Scientist: What is the target?

Colleague: It is 4-hydroxy-2-oxoglutarate aldolase from Cytobacillus firmus, possibly just one domain of it. The site is a helix with a neighbouring strand and loops.

Scientist: The target sequence is: MQAVDFIKAQVIVAVIREATAENIVPIASALYDGGVKVLEVTAETPGVMAMIEKVRVELGDKVLVGAGTVLGPETARAAIMAGSQFIVSPSLNN

Our starting nanobody, numbered sequentially along the chain, is: QVQLQESGGGLVQAGGSLRLSCAASGSTSSIVAWGWYRQAPGKQREFVAISVLEFINYAGSVKGRFTISRDNAKNTVYLQMNSLEPEDTAVYYCNVKTSTGTYWGQGTQVTVSA

How do they meet?

Colleague: Nothing here is measured; structures and binding effects all come from computation. The binder's CDR2 covers the target's strand at A14 to I16 and the helix at I27, A30 and L31. CDR1 lies near the target's N23 and P26, while the binder's Y37, F47 and K97 meet the target's D33. Each step is compared with the template, the best design so far.

Scientist: Is complex formation favoured by V32H/V52M, in CDR1 and CDR2?

Colleague: It is predicted to be disfavoured. H32 loses valine's contact with the target's I27, though M52 adds A30. The binder's L53 also leaves I16, and its E54 approaches the target's E18, where like charges may repel.

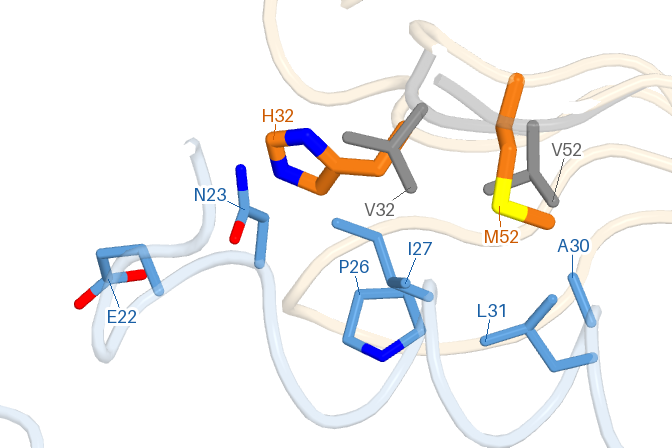
V32H/V52M near the target's N23, P26, I27, A30 and L31, with old side chains gray, new ones orange and target residues blue. The close-ups each come from a single predicted structure, whose polar contacts are dashed; the discussion ignores those that don't recur across predictions.

Scientist: Would swapping the template for I50W/V52Y, both in CDR2, improve it?

Colleague: No, a predicted setback. W50 adds a hydrogen bond to the target's A30 backbone, and Y52 keeps I27 and L31. But the binder's L53 and F55 lose strand contacts, and N57 loses its hydrogen bond to G34. The large rings may prop CDR2 away.

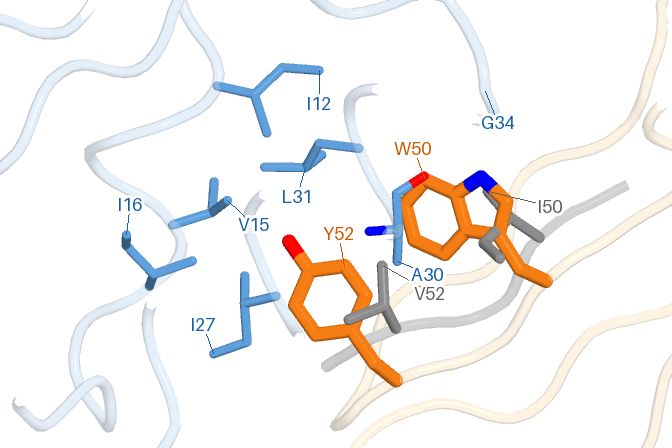
I50W/V52Y beside the target's I27, A30 and L31.

Scientist: I only have budget for better binders. Does V32F/I50L qualify?

Colleague: It doesn't; predicted binding falls. F32 gives up the target's N23, and L50 trades A30 for L31. The binder's F55 gains I12 and V36, but Y37 loses its hydrogen bond to D33 and F47 its contact there, suggesting a shifted fit.

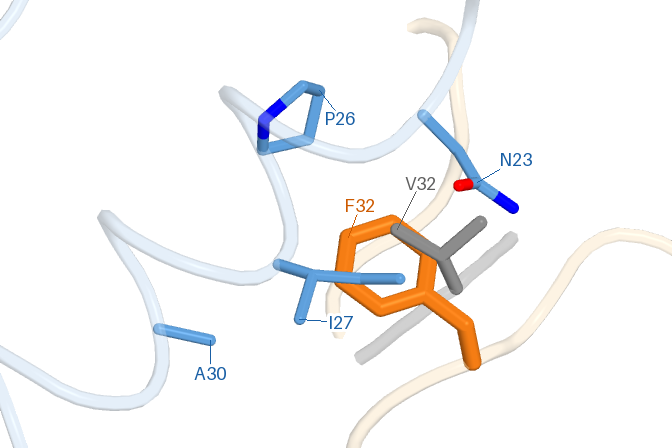
V32F beside the target's N23, P26 and I27.

Scientist: True or false: A33D, in the binder's CDR1, binds less tightly than the template.

Colleague: True, and the predicted loss is large. The alanine only grazes the target's A30; with aspartate, no reliable complex emerges. There may be neither room nor a partner for a charge there.

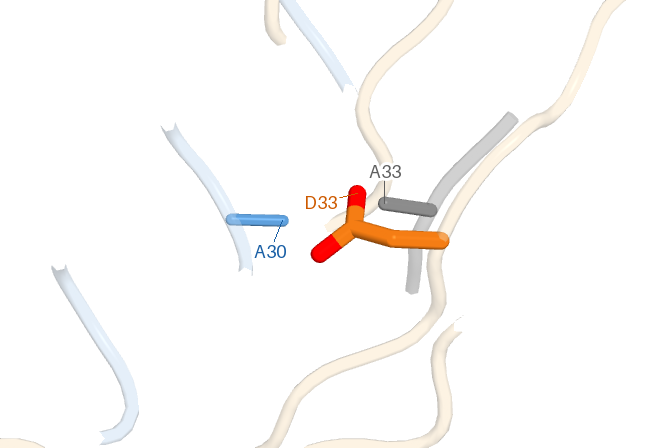
A33D next to the target's A30.

Scientist: What is the net effect of V32N?

Colleague: A predicted gain, so it becomes the template. Asparagine keeps the target's N23 and P26 but drops I27, while the binder's S99 picks up E22. A small amide may suit this polar edge, although no new hydrogen bond appears.

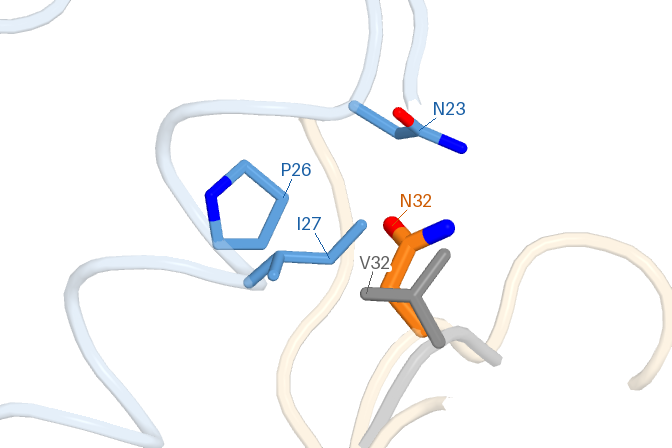
V32N beside the target's N23, P26 and I27.

Scientist: Does T102N, in CDR3, favour the complex or disfavour it?

Colleague: Neither, by prediction, so the template stays. Neither side chain makes lasting contact with the target.

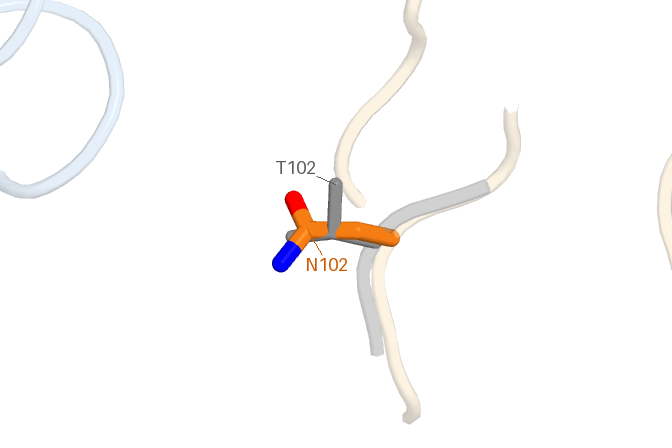
T102N, with no target residue near enough to draw.

Scientist: Would N32L/S99K, in CDR1 and CDR3, be an upgrade?

Colleague: No, it is modelled as a setback. L32 touches the same target residues as asparagine. Serine rests against the target's E22, whereas K99 only brushes E22 and P26, forming no salt bridge. The binder's Y37 and F47 also lose D33, which may be the larger cost.

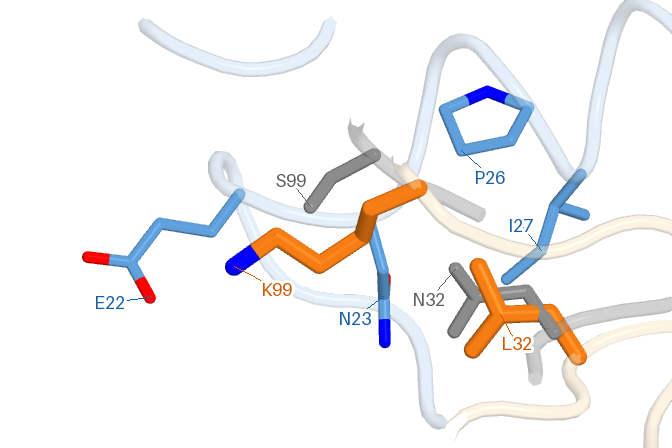
N32L/S99K near the target's E22, N23 and P26.

Scientist: Does I56T, in CDR2, earn a place in the budget?

Colleague: It doesn't; computed binding is flat. Despite sitting among contact residues, this position has no steady hold on the target with either side chain.

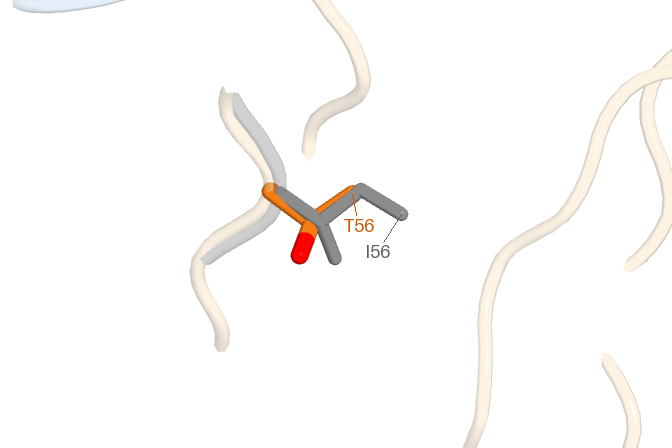
I56T, with no target residue within drawing range.

Scientist: True or false: F55M/K97P, in CDR2 and CDR3, weakens binding.

Colleague: True, greatly, in the prediction. M55 keeps the target's A14 and L31 but exchanges I16 for I12. P97 loses lysine's contact with S29 and its salt bridge to D33, and the binder's Y37 lets go of D33 too. Abandoning that acid is a plausible cause, though methionine may contribute.

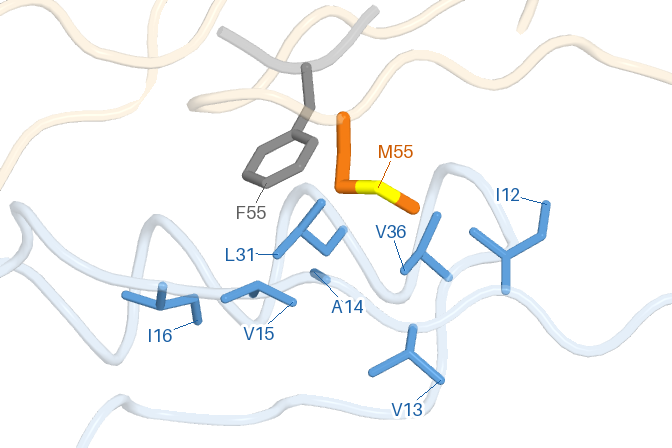
F55M among the target's I12, A14, I16 and L31.

Scientist: What does N32I/F55Y do overall?

Colleague: It brings a large predicted loss. I32 moves from the target's N23 to I27, and Y55 loses I16. The binder's Y37 loses its hydrogen bond to D33, and S99 leaves E22. A hydroxyl may fit poorly in the greasy strand patch, but the two substitutions can't be separated.

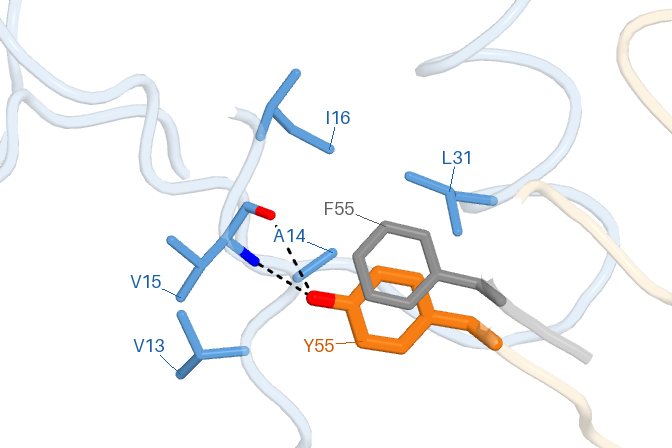
F55Y beside the target's A14, I16 and L31.

Scientist: Is the complex favoured by L53I, in CDR2?

Colleague: Disfavoured, the prediction says. Isoleucine keeps the target's I27 but leaves I16 for E18 and A19. The binder's V52 loses A30, K97 loses P26, and Y37 loses its hydrogen bond to D33. Branching nearer the backbone seems to alter the seating, even with equal size and greasiness.

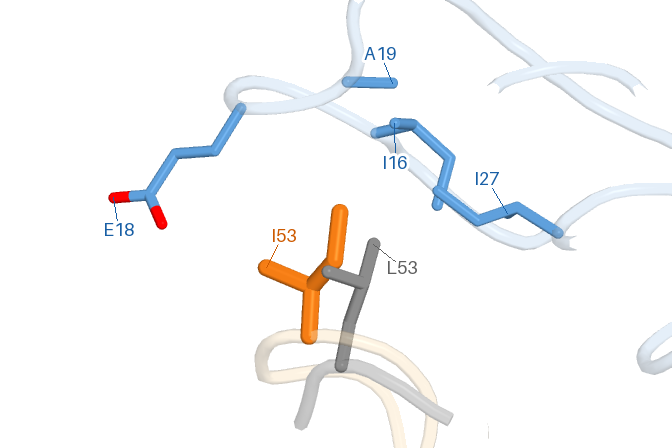
L53I with the target's I16, E18, A19 and I27.

Scientist: Would moving to K97E/S99L, both in CDR3, improve our hit?

Colleague: No, a severe predicted setback, with no dependable binding arrangement. In the template, K97 pairs with the target's D33 and S99 touches E22. Glutamate would set acid against acid, and leucine would put a greasy group beside a charge; either could hurt.

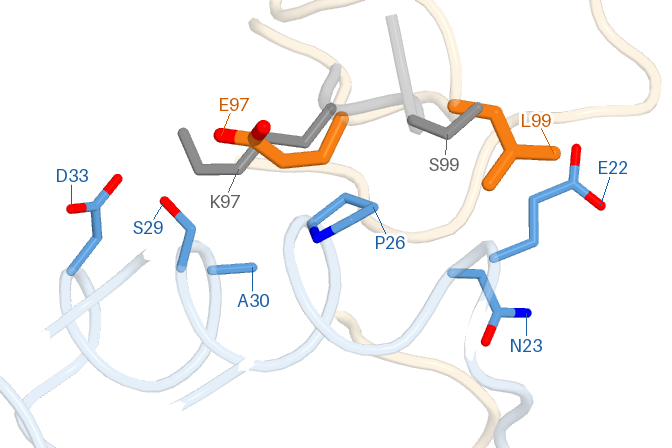
K97E/S99L laid onto the earlier design's pose, near the target's E22 and D33.

Scientist: Is I50V/S99T, in CDR2 and CDR3, worth paying for?

Colleague: It is; predicted binding rises, and this becomes the template. Position 50 moves from the target's L31 and G34 to A30, position 99 moves from E22 to N23, and the binder's N57 settles against G34. The smaller valine may let the helix sit closer, but neither substitution can take sole credit.

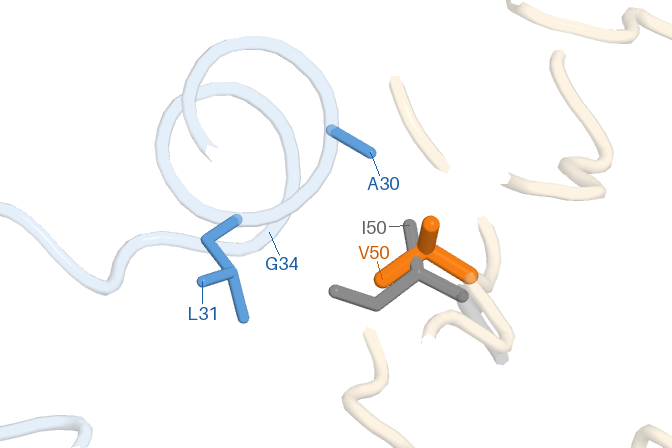
I50V beside the target's A30, L31 and G34.

Scientist: True or false: L53F/F55N, both in CDR2, binds less tightly than the template.

Colleague: True, by a wide predicted margin. F53 leaves the target's I16 for E18 and A19, and N55 keeps A14 but loses L31. The binder's E54 gains a salt bridge with the target's R17, which apparently cannot repay the lost hydrophobic contacts.

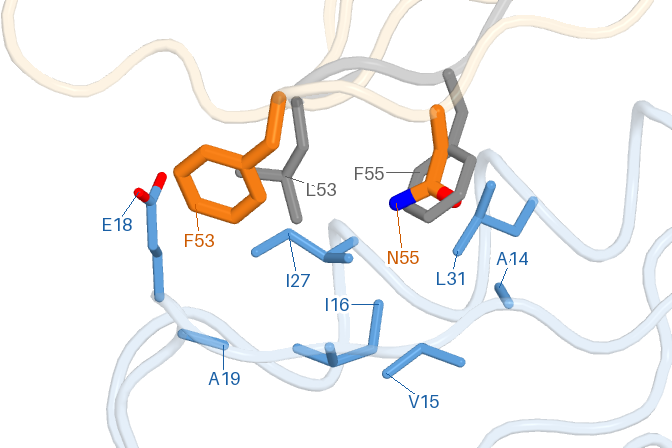
L53F/F55N near the target's A14, I16, E18, A19 and L31.

Scientist: What is the net result of N57Q/T102N, in CDR2 and CDR3?

Colleague: A computed gain, and both are carried forward. The longer glutamine keeps the target's G34 and also reaches V36. Position 102 still has no steady contact, and T102N alone was neutral earlier, so N57Q is the likelier source.

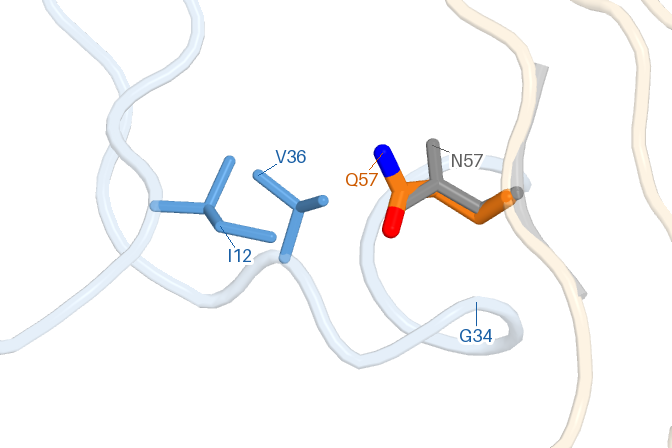
N57Q beside the target's G34 and V36.

Scientist: Does F55P favour complex formation?

Colleague: It is predicted to disfavour it strongly, leaving no trustworthy complex. Phenylalanine spans the target's A14, I16 and L31. Proline removes that ring and constrains the backbone, so it probably costs both hydrophobic cover and loop shape.

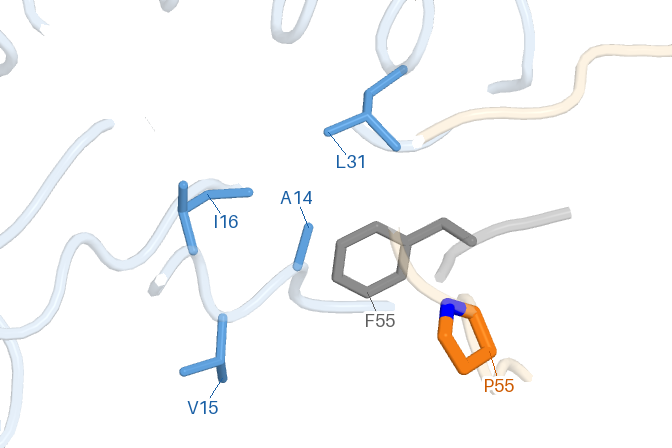
F55P laid onto the earlier design's pose, by the target's A14, I16 and L31.

Scientist: Would L53Y/K97T improve on the template?

Colleague: No, a major predicted setback, and the binder's placement becomes uncertain. The template's L53 lies against the target's I16 and I27, and K97 runs along P26, S29 and A30 to D33. Tyrosine may crowd the former patch, while threonine cannot make the salt bridge.

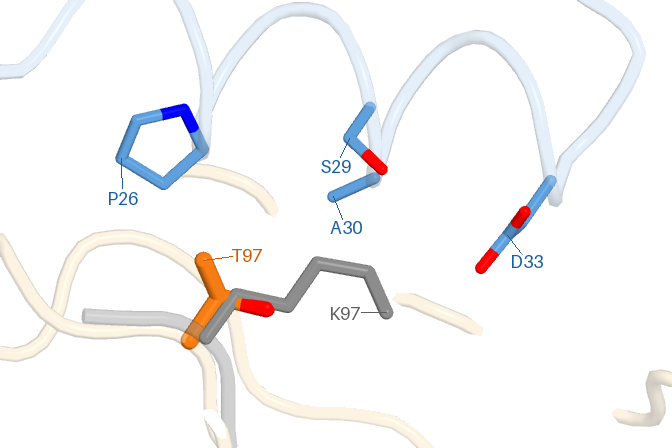
K97T laid onto the earlier design's pose, by the target's P26, S29, A30 and D33.

Scientist: Does Q57R, in CDR2, qualify for the budget?

Colleague: It doesn't; expected binding is level, so glutamine stays. Arginine keeps the target's G34 and V36 and adds a hydrogen bond to the G34 backbone. The contacts don't explain why that brings no benefit.

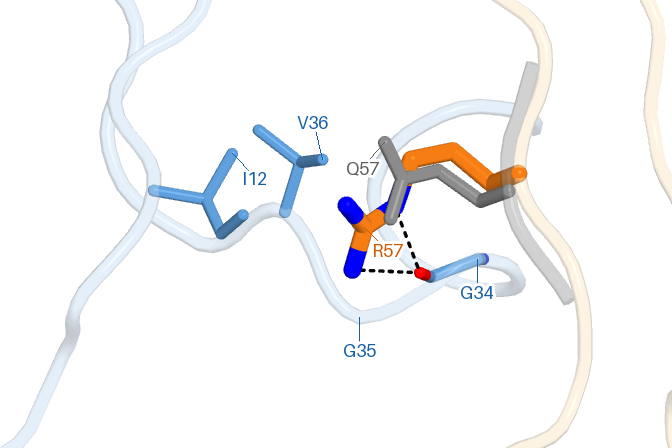
Q57R beside the target's G34 and V36.

Scientist: Which design comes out best overall?

Colleague: The one carrying V32N/I50V/N57Q/S99T/T102N. It is predicted to bind far better than the start, with a confidently modelled interface. Its sequence is: QVQLQESGGGLVQAGGSLRLSCAASGSTSSINAWGWYRQAPGKQREFVAVSVLEFIQYAGSVKGRFTISRDNAKNTVYLQMNSLEPEDTAVYYCNVKTTTGNYWGQGTQVTVSA

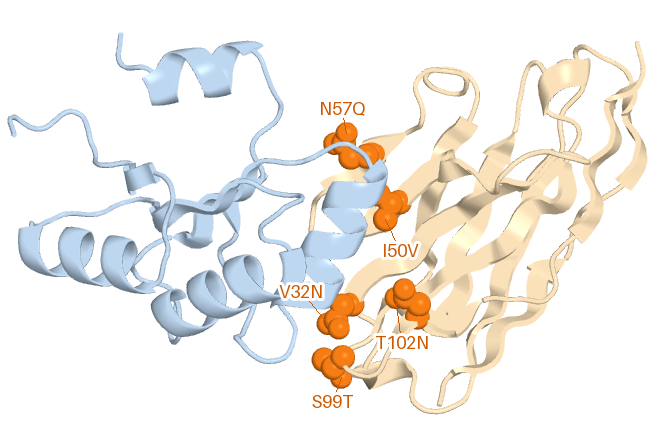
The final complex, target pale blue and binder pale orange, with side chains that differ from the start as orange spheres.

Scientist: So what does this target want from a binder?

Colleague: The predictions favour hydrophobic cover beside a polar anchor. The binder's V52, L53 and F55 cover the target's A14, I16, I27, A30 and L31, and shape matters: even isoleucine at 53 falls short. The target's D33 takes a salt bridge from K97 and a hydrogen bond from Y37, with F47 alongside.

Around that core, they favour a small amide at binder position 32, compact valine at 50 together with threonine at 99, and a side chain at 57 long enough to reach the target's V36. Positions 56 and 102 tolerate the substitutions tried alone.

They argue against aspartate at the binder's 33 and proline at 55. On evidence from paired substitutions, they also discourage bulky residues at 50 and 52, other replacements for F55, and giving up the lysine at 97.